Researcher: The target is cob(I)yrinic acid a,c-diamide adenosyltransferase from the Asgard group.

Target sequence: MPEPIYTKKGDKGETDLLSGERVKKLNPRVEVYGTIDELFSQLGVVKVFSSEFIEKHVLDIQKTLFFINAELATKKDENKTKTINSEEVKKLEEIIDNLQEKLPKLKSFVVPGGTKSAALIDLSRTICRRAERRLLKLNETADLNQAILKYINRLSDFLFVLARYVNQFEGDGDLMISRKGIYWKDSD

Starting binder sequence: MTLEERISQYKKILTQNKKTGFYRWFIRDKKTGIWKELVNGKTTEYTAAQVVEIMKRDNAEVVHVAR

The two are predicted to dock like this:
């Protein structure tokens, strides 16, 4: 029977060279840290184009991401940084719920875009989803604070709702796509 | 300016209850001056005076506006 085309050796962060040398792939923790730093920076761009109301929420998220990255960078036996807990997740959930009940119910896929703020928030959402995939990979081999995983998962939901809110409140509402074509959701 | 006059400058206002953090979102019809709130698929209409009374009752502040 033929060997599988994948060896699974790379899944543990190691790979072989034809020369017989072994090198480590990029450290999964470094990949997560870099992606969260990218998200942190992208949220700075969001604030440049956003109202004070949006800016305040985004700054709170940046503060939490700072402590998440500090915790991820800390060796497990040092305990020198603030650890994130369920209260940060609860804060996101409460804001999501409060904003979402004022939005039209969705029937189809929302097309990213609209105002500058909303478009940039949606880009942040996709970076957040990449950070989550990298956290899940790291969680296979590391003892992670589960509140970090929950927070990043919920944050992508928050950014989705926030972009919709910005378009609904400051823009022309949601642009939708379905099998029947592209159309605007009624906003008024 | 009265609160009623201040809010009537805007097409949309977002208010926040200072104790609970709960948001309410009101949208004004420019021609009639009637305010609307959508909650869970239901629309309720208010006069400007009624919106002000709700804000007083809720101990709420305006946290976001749109023209």
């Amino acid at each position: 029977m033929p060997e599988p085309i994948y060896t699974k050796k790379g899944d543990k962060g190691e790979t072989d060279l034809l020369s017989g040398e072994r090198v480590k792939k990029l450290n999964p923790r470094v990949e997560v840290y870099g992606t969260i730093d990218e998200l942190f920076s992208q949220l700075g761009v969001v604030k440049v184009f956003s109202s004070e109301f949006i800016e305040k929420h985004v700054l709170d998220i940046q503060k939490t991401l700072f402590f998440i990255n500090a915790e991820l960078a800390t060796k497990k036996d040092e305990n020198k940084t603030k650890t994130i807990n369920s209260e940060e997740v609860k804060k996101l959930e409460e804001i999501i719920d409060n904003l979402q009940e004022k939005l039209p119910k969705l029937k189809s896929f929302v097309v990213p875009g609209g105002t500058k703020s909303a478009a940039l928030i949606d880009l942040s959402r996709t970076i957040c989803r990449r950070a989550e995939r990298r956290l899940l990979k790291l969680n296979e081999t590391a003892d992670l604070n589960q509140a970090i995983l929950k927070y990043i998962n919920r944050l992508s939901d928050f950014l989705f709702v926030l972009a919709r809110y910005v378009n609904q409140f400051e823009g022309d509402g949601d642009l939708m796509i379905s099998r029947k074509g592209i159309y605007w959701k009624d906003s008024d | 300016m009265t609160l009623e006059e201040r809010i009537s400058q805007y097409k949309k206002i977002l208010t926040q209850n200072k104790k609970t953090g709960f948001y309410r979102w009101f949208i004004r019809d420019k021609k009639t001056g009637i305010w609307k709130e959508l909650v869970n698929g239901k629309t309720t209409e208010y006069t400007a005076a009624q919106v002000v009374e709700i804000m007083k009752r809720d101990n709420a502040e305006v946290v976001h506006v749109a023209r």

Modeller: All structures and outcomes here are predicted rather than measured, and real binding may differ.

Researcher: The first step changes binder arginine 24 to glutamate and alanine 66 to glutamine. Arg24 grazes the target's Lys102, and Ala66 rests on its Phe169. True or false: the variant binds less tightly than the starting design.

Modeller: True, predicted binding is far weaker, with no reliable placement on the target. Glutamine may suit that aromatic ring poorly, but the charge reversal could also be responsible.

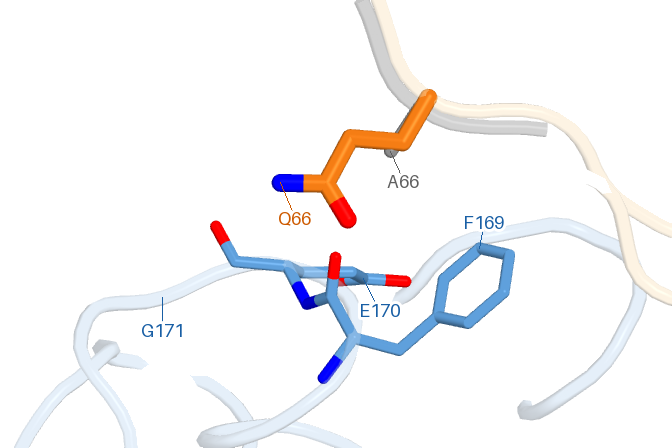
Alanine 66 to glutamine, overlaid on the earlier pose near target Phe169, Glu170 and Gly171, with the old side chain gray, the new one orange and target residues blue. Only one of the repeated predictions is pictured each time, with dashes for its possible hydrogen bonds; the text counts only contacts that most of the models share.

Researcher: Next, isoleucine 13 to valine and leucine 14 to phenylalanine. Ile13 brushes target Phe169, while Leu14 sits against target Phe53, Tyr165 and Phe169. Claim: this improves on the current lead.

Modeller: I disagree; it is predicted to bind worse, and its position is uncertain. Another ring might crowd that aromatic cluster, though neither mutation is tested alone.

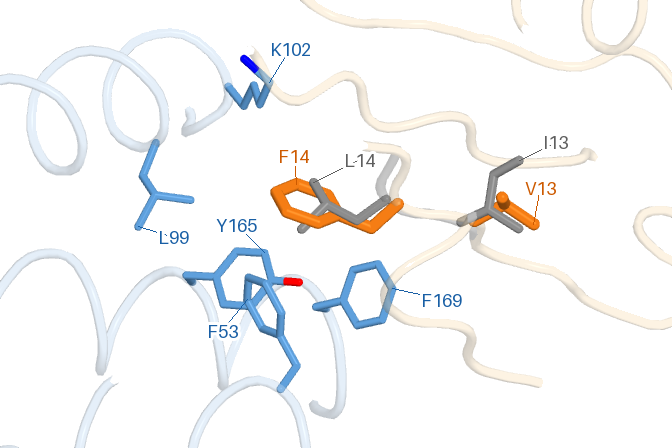
Leucine 14 to phenylalanine and isoleucine 13 to valine, with target Phe53, Tyr165 and Phe169.

Researcher: Any benefit from lysine 12 to glutamate? Lys12 hydrogen-bonds to the backbone of target Gln168 and lies against Phe169.

Modeller: None. It is a large predicted liability, leaving no dependable pose. Lysine can donate a hydrogen bond to a backbone carbonyl and glutamate cannot, which probably contributes.

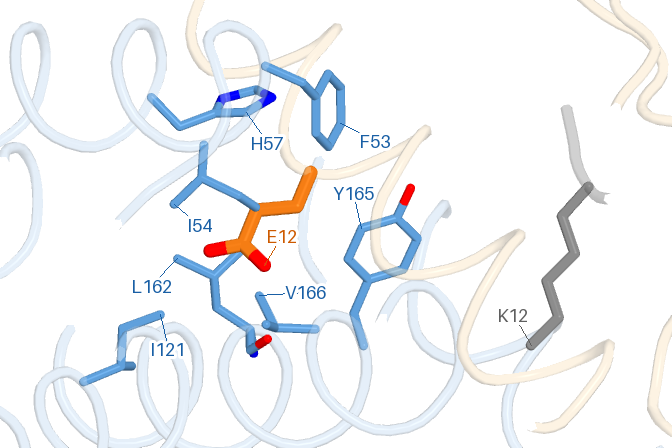
Lysine 12 to glutamate, overlaid on the earlier pose, with target residues including Phe53, His57 and Tyr165.

Researcher: Would you expect leucine 14 to aspartate with glutamate 37 to glutamine to destabilise the complex? Leu14 meets the target's aromatic cluster, and Glu37 forms a salt bridge with target Lys102.

Modeller: Yes, it is likely much less stable, and no clear arrangement emerges. Burying a charge among rings is usually costly, but removing the salt bridge may contribute too.

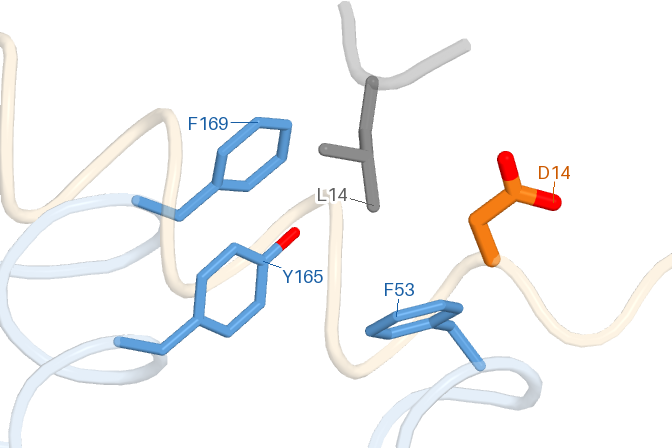
Leucine 14 to aspartate, overlaid on the earlier pose beside target Phe53, Tyr165 and Phe169.

Researcher: Now leucine 14 to lysine, at that same cluster, and tyrosine 23 to histidine. Tyr23 contacts target Phe53, Asn98 and Leu99 and hydrogen-bonds to His57. Better, worse or tie?

Modeller: Far worse in the prediction, with no settled pose. Both mutations make largely nonpolar contacts more polar, so either could be the cause.

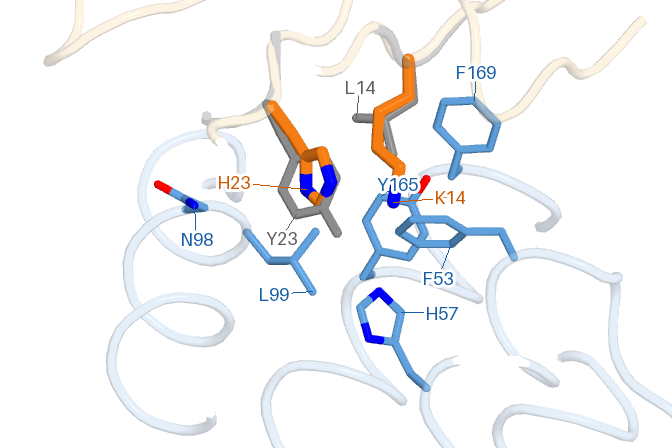
Tyrosine 23 to histidine and leucine 14 to lysine, overlaid on the earlier pose near target Phe53, His57 and Tyr165.

Researcher: Take alanine 66 to glycine alone, where the methyl touches target Phe169. True or false: binding weakens.

Modeller: True, it is expected to weaken, and the placement becomes unreliable. Glycine removes the methyl and loosens the backbone, and both may matter in a strand.

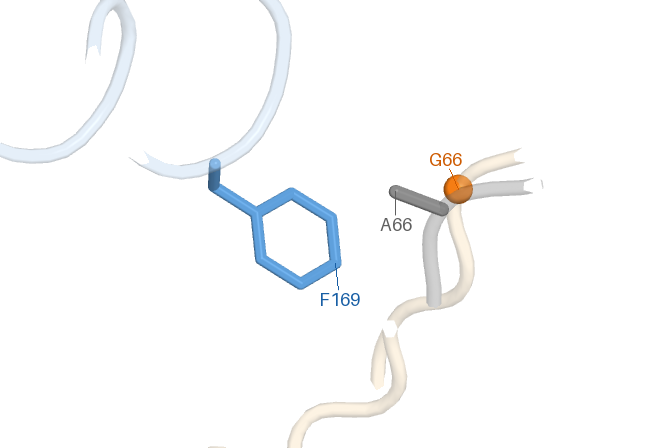
Alanine 66 to glycine beside target Phe169.

Researcher: Then isoleucine 13 to tyrosine and tyrosine 23 to asparagine. Ile13 just reaches target Phe169, and Tyr23 spans target Phe53, His57, Asn98 and Leu99. Would you agree this binds better?

Modeller: No, modelled binding is much worse, without a trustworthy pose. Asparagine is probably too short to cover what Tyr23 covers, although the added bulk at 13 could also hurt.

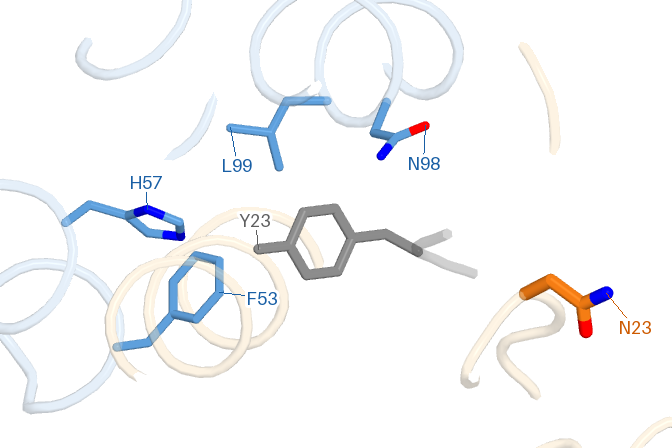
Tyrosine 23 to asparagine, overlaid on the earlier pose among target Phe53, His57, Asn98 and Leu99.

Researcher: Any gain from lysine 11 to alanine with tryptophan 25 to methionine? Lys11 has no lasting target contact. Trp25 presses against target Lys102, Tyr165, Gln168 and Phe169.

Modeller: Yes, a large predicted gain, and this becomes the current lead. Met25 keeps those contacts except Gln168, and Ala11 makes none. Binder Tyr23 gains a backbone hydrogen bond to target Lys102, while the Glu37 salt bridge and binder His64's packing on target Ser51 disappear. Flexible methionine may let the strand settle closer, though this step cannot separate the mutations.

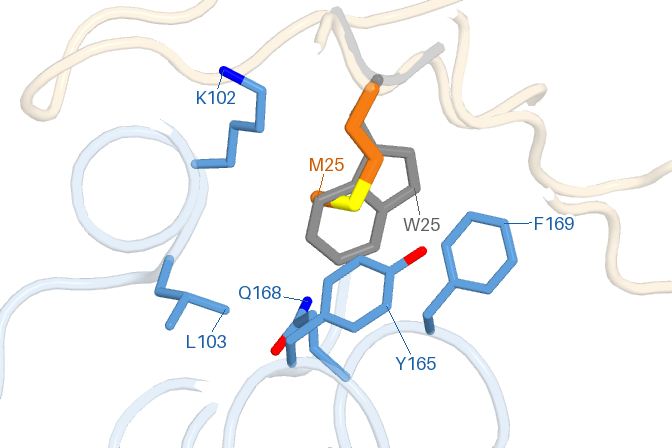
Tryptophan 25 to methionine among target Lys102, Tyr165, Gln168 and Phe169.

Researcher: On that lead, would valine 39 to arginine destabilise the complex? Val39 only skims target Glu101.

Modeller: Yes, stability is predicted to fall. Yet Arg39 forms a salt bridge with Glu101, and binder Gly21 gains a backbone hydrogen bond to target Asn98. These contacts don't explain the decline, and the lead keeps valine.

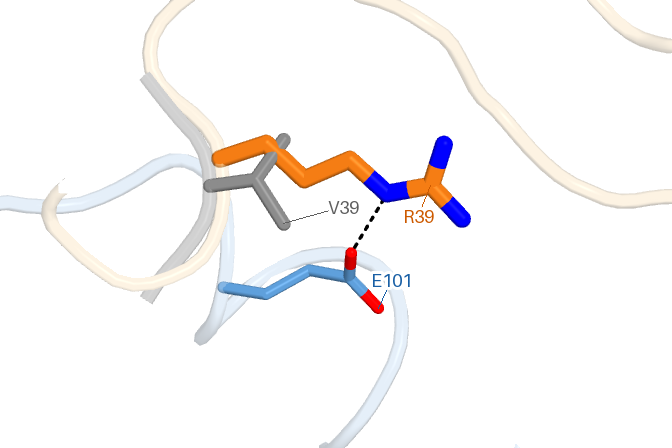
Valine 39 to arginine beside target Glu101.

Researcher: How would you tag leucine 14 to isoleucine with methionine 25 to leucine: better, worse or tie? Both original residues touch target Tyr165 and Phe169, with Leu14 also on Phe53 and Met25 on Lys102.

Modeller: Worse by a wide predicted margin, with no convincing pose. Both replacements remain hydrophobic, so shape probably matters at one or both positions.

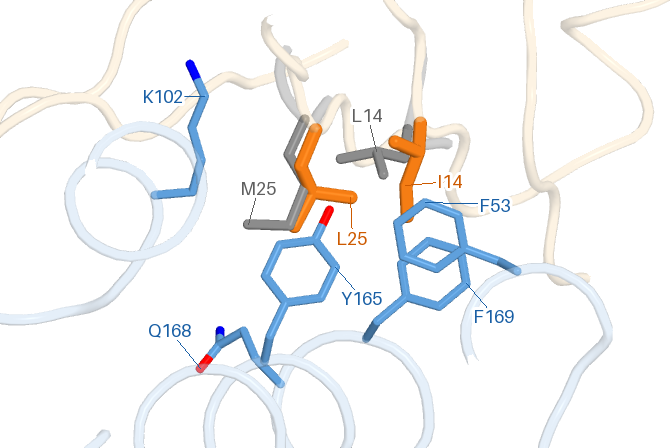
Leucine 14 to isoleucine and methionine 25 to leucine, with target Phe53, Lys102, Tyr165 and Phe169.

Researcher: Consider tyrosine 23 to histidine with valine 65 to isoleucine. Tyr23 has its side-chain contacts plus backbone bonds to target Asn98 and Lys102, and Val65 grazes target Phe169. True or false: this binds less tightly.

Modeller: True, computed binding is far weaker and the placement is unresolved. Histidine may lack tyrosine's reach toward target His57, but it again comes with another mutation.

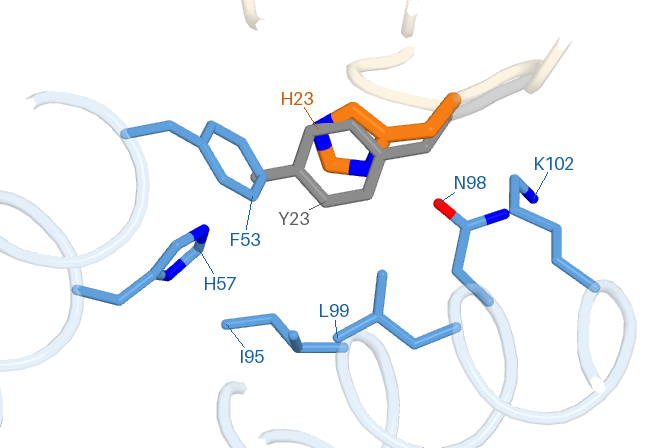
Tyrosine 23 to histidine, with target Phe53, His57, Asn98 and Leu99.

Researcher: Phe22 lies against target Asn98. Claim: phenylalanine 22 to leucine makes a better binder.

Modeller: I disagree; they are predicted to be about equal. Leu22 also rests on Asn98, suggesting that this contact needs no ring. The current lead is unchanged.

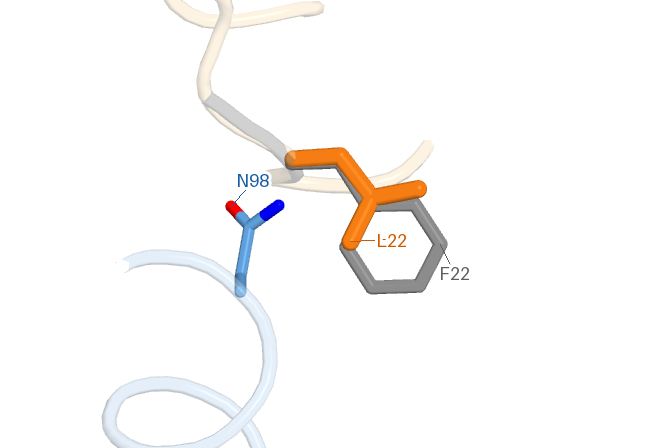
Phenylalanine 22 to leucine beside target Asn98.

Researcher: Any benefit from tyrosine 23 to valine alone? The tyrosine reaches target Phe53, His57, Asn98 and Leu99, and its backbone bonds to Asn98 and Lys102.

Modeller: None. It is a severe predicted liability, with no secure pose. This isolates position 23, where valine probably offers too little surface and has no hydroxyl for His57.

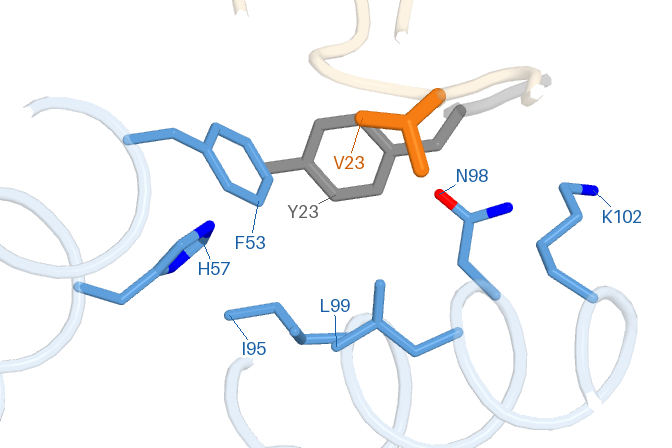
Tyrosine 23 to valine, with target Phe53, His57, Ile95 and Leu99.

Researcher: Would phenylalanine 22 to tyrosine, at the contact with target Asn98, destabilise the complex?

Modeller: No, it is likely stabilised, and this becomes the current lead. Tyr22 keeps Asn98, leans on target Glu101 and hydrogen-bonds to Glu101 and Lys102. Binder Gly21 also gains a backbone bond to Asn98. The hydroxyl plausibly suits these charged neighbours in a way phenylalanine and leucine cannot.

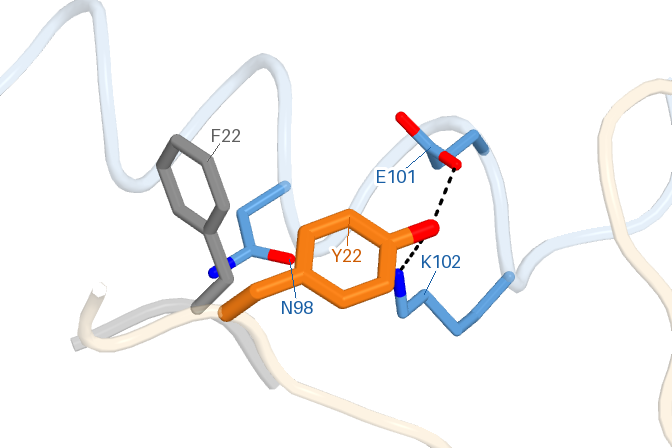
Phenylalanine 22 to tyrosine among target Asn98, Glu101 and Lys102.

Researcher: Next, isoleucine 27 to valine and leucine 38 to phenylalanine. Ile27 has no persistent target contact, and Leu38 touches target Pro104. Better, worse or tie?

Modeller: Better, as predicted, so both mutations join the current lead. Phe38 spreads across target Lys102, Leu103 and Pro104, while Val27 stays clear of the target. The broader ring may cover this helix end and loop better, but Val27 could help indirectly.

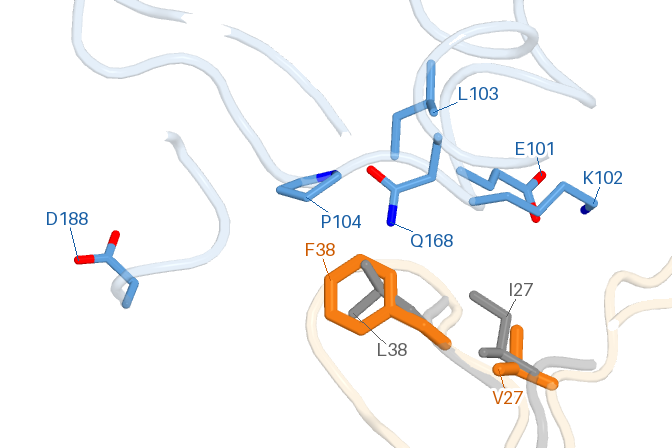
Leucine 38 to phenylalanine and isoleucine 27 to valine, with target Lys102, Leu103 and Pro104.

Researcher: Now alanine 11 to lysine and valine 65 to threonine. Ala11 makes no regular target contact, and Val65 brushes target Phe169. True or false: binding weakens.

Modeller: False; predicted binding is roughly equal, so the lead stands. Both positions remain peripheral. Binder Leu14 picks up target Lys102, while Tyr22 loses its hydrogen bond to it. Restoring Lys11 with little effect suggests that Met25 drove the earlier gain, though Thr65 complicates the comparison.

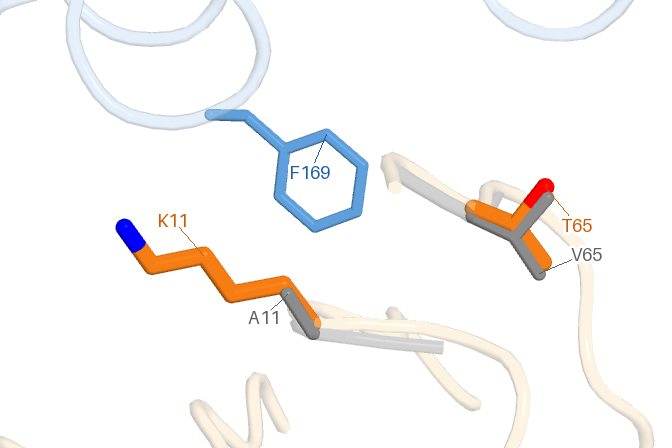
Valine 65 to threonine and alanine 11 to lysine, with target Phe169.

Researcher: Take tyrosine 23 to valine with alanine 66 to isoleucine. Tyr23 spans target Phe53, His57, Asn98 and Leu99, and Ala66 touches target Phe169. Do you agree this beats the current lead?

Modeller: No, it is expected to bind far worse. Val23 retains Phe53 and the backbone bonds but loses the His57 bond and the packing on Asn98 and Leu99. Ile66 reaches target Phe169 and Glu170, while binder His64 stops packing against target Phe53 and Tyr165. Valine's earlier result makes it a likely cause, with Ile66's share unknown.

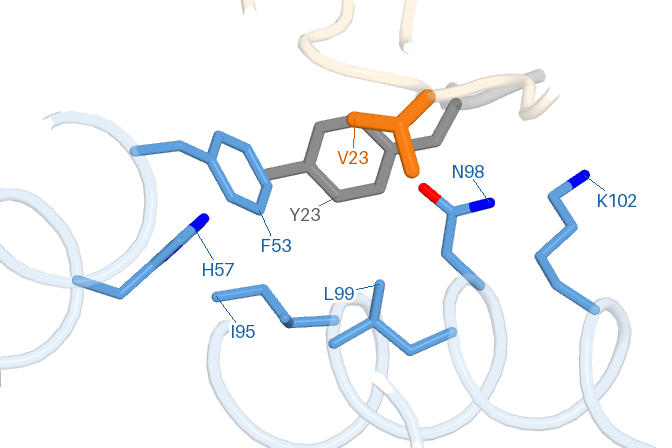
Tyrosine 23 to valine among target Phe53, His57, Asn98, Leu99 and Lys102.

Researcher: Which design comes out best?

Modeller: The one carrying Ala11, Tyr22, Met25, Val27 and Phe38. It is predicted to bind far better than the start, with a confidently modelled interface.

Final sequence: MTLEERISQYAKILTQNKKTGYYRMFVRDKKTGIWKEFVNGKTTEYTAAQVVEIMKRDNAEVVHVAR

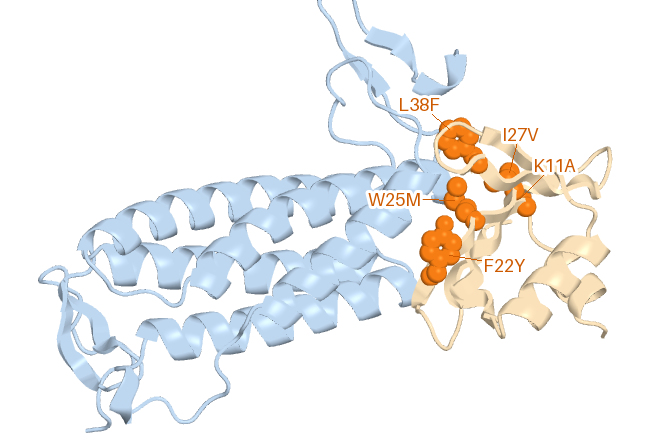
The final complex, with the target pale blue, the binder pale orange and side chains that differ from the start as orange spheres.

Researcher: What does this target want from a binder?

Modeller: The predictions favor well-fitted cover for the target's Phe53, Tyr165 and Phe169, supplied by binder Leu14, Met25, Val63, His64 and Ala66. His64 also hydrogen-bonds to target Ser51, Tyr165 and Glu170, though neither it nor Val63 is varied. Binder Lys12 provides a donor for the target backbone at Gln168 and Phe169.

Along the target helix bearing Asn98, they favor tyrosine at binder position 23 for packing and bonding to target His57, and tyrosine at 22 for target Glu101 and Lys102. Binder Gly21, Tyr23 and Asn40 add backbone hydrogen bonds, and a broad ring at 38 appears to suit target Pro104.

They disfavor smaller residues at 23, glutamate at 12, glycine at 66 and arginine at 39, despite its salt bridge. Replacing Leu14 or Met25 also looks risky, even with other hydrophobic residues, although that evidence comes only from paired mutations.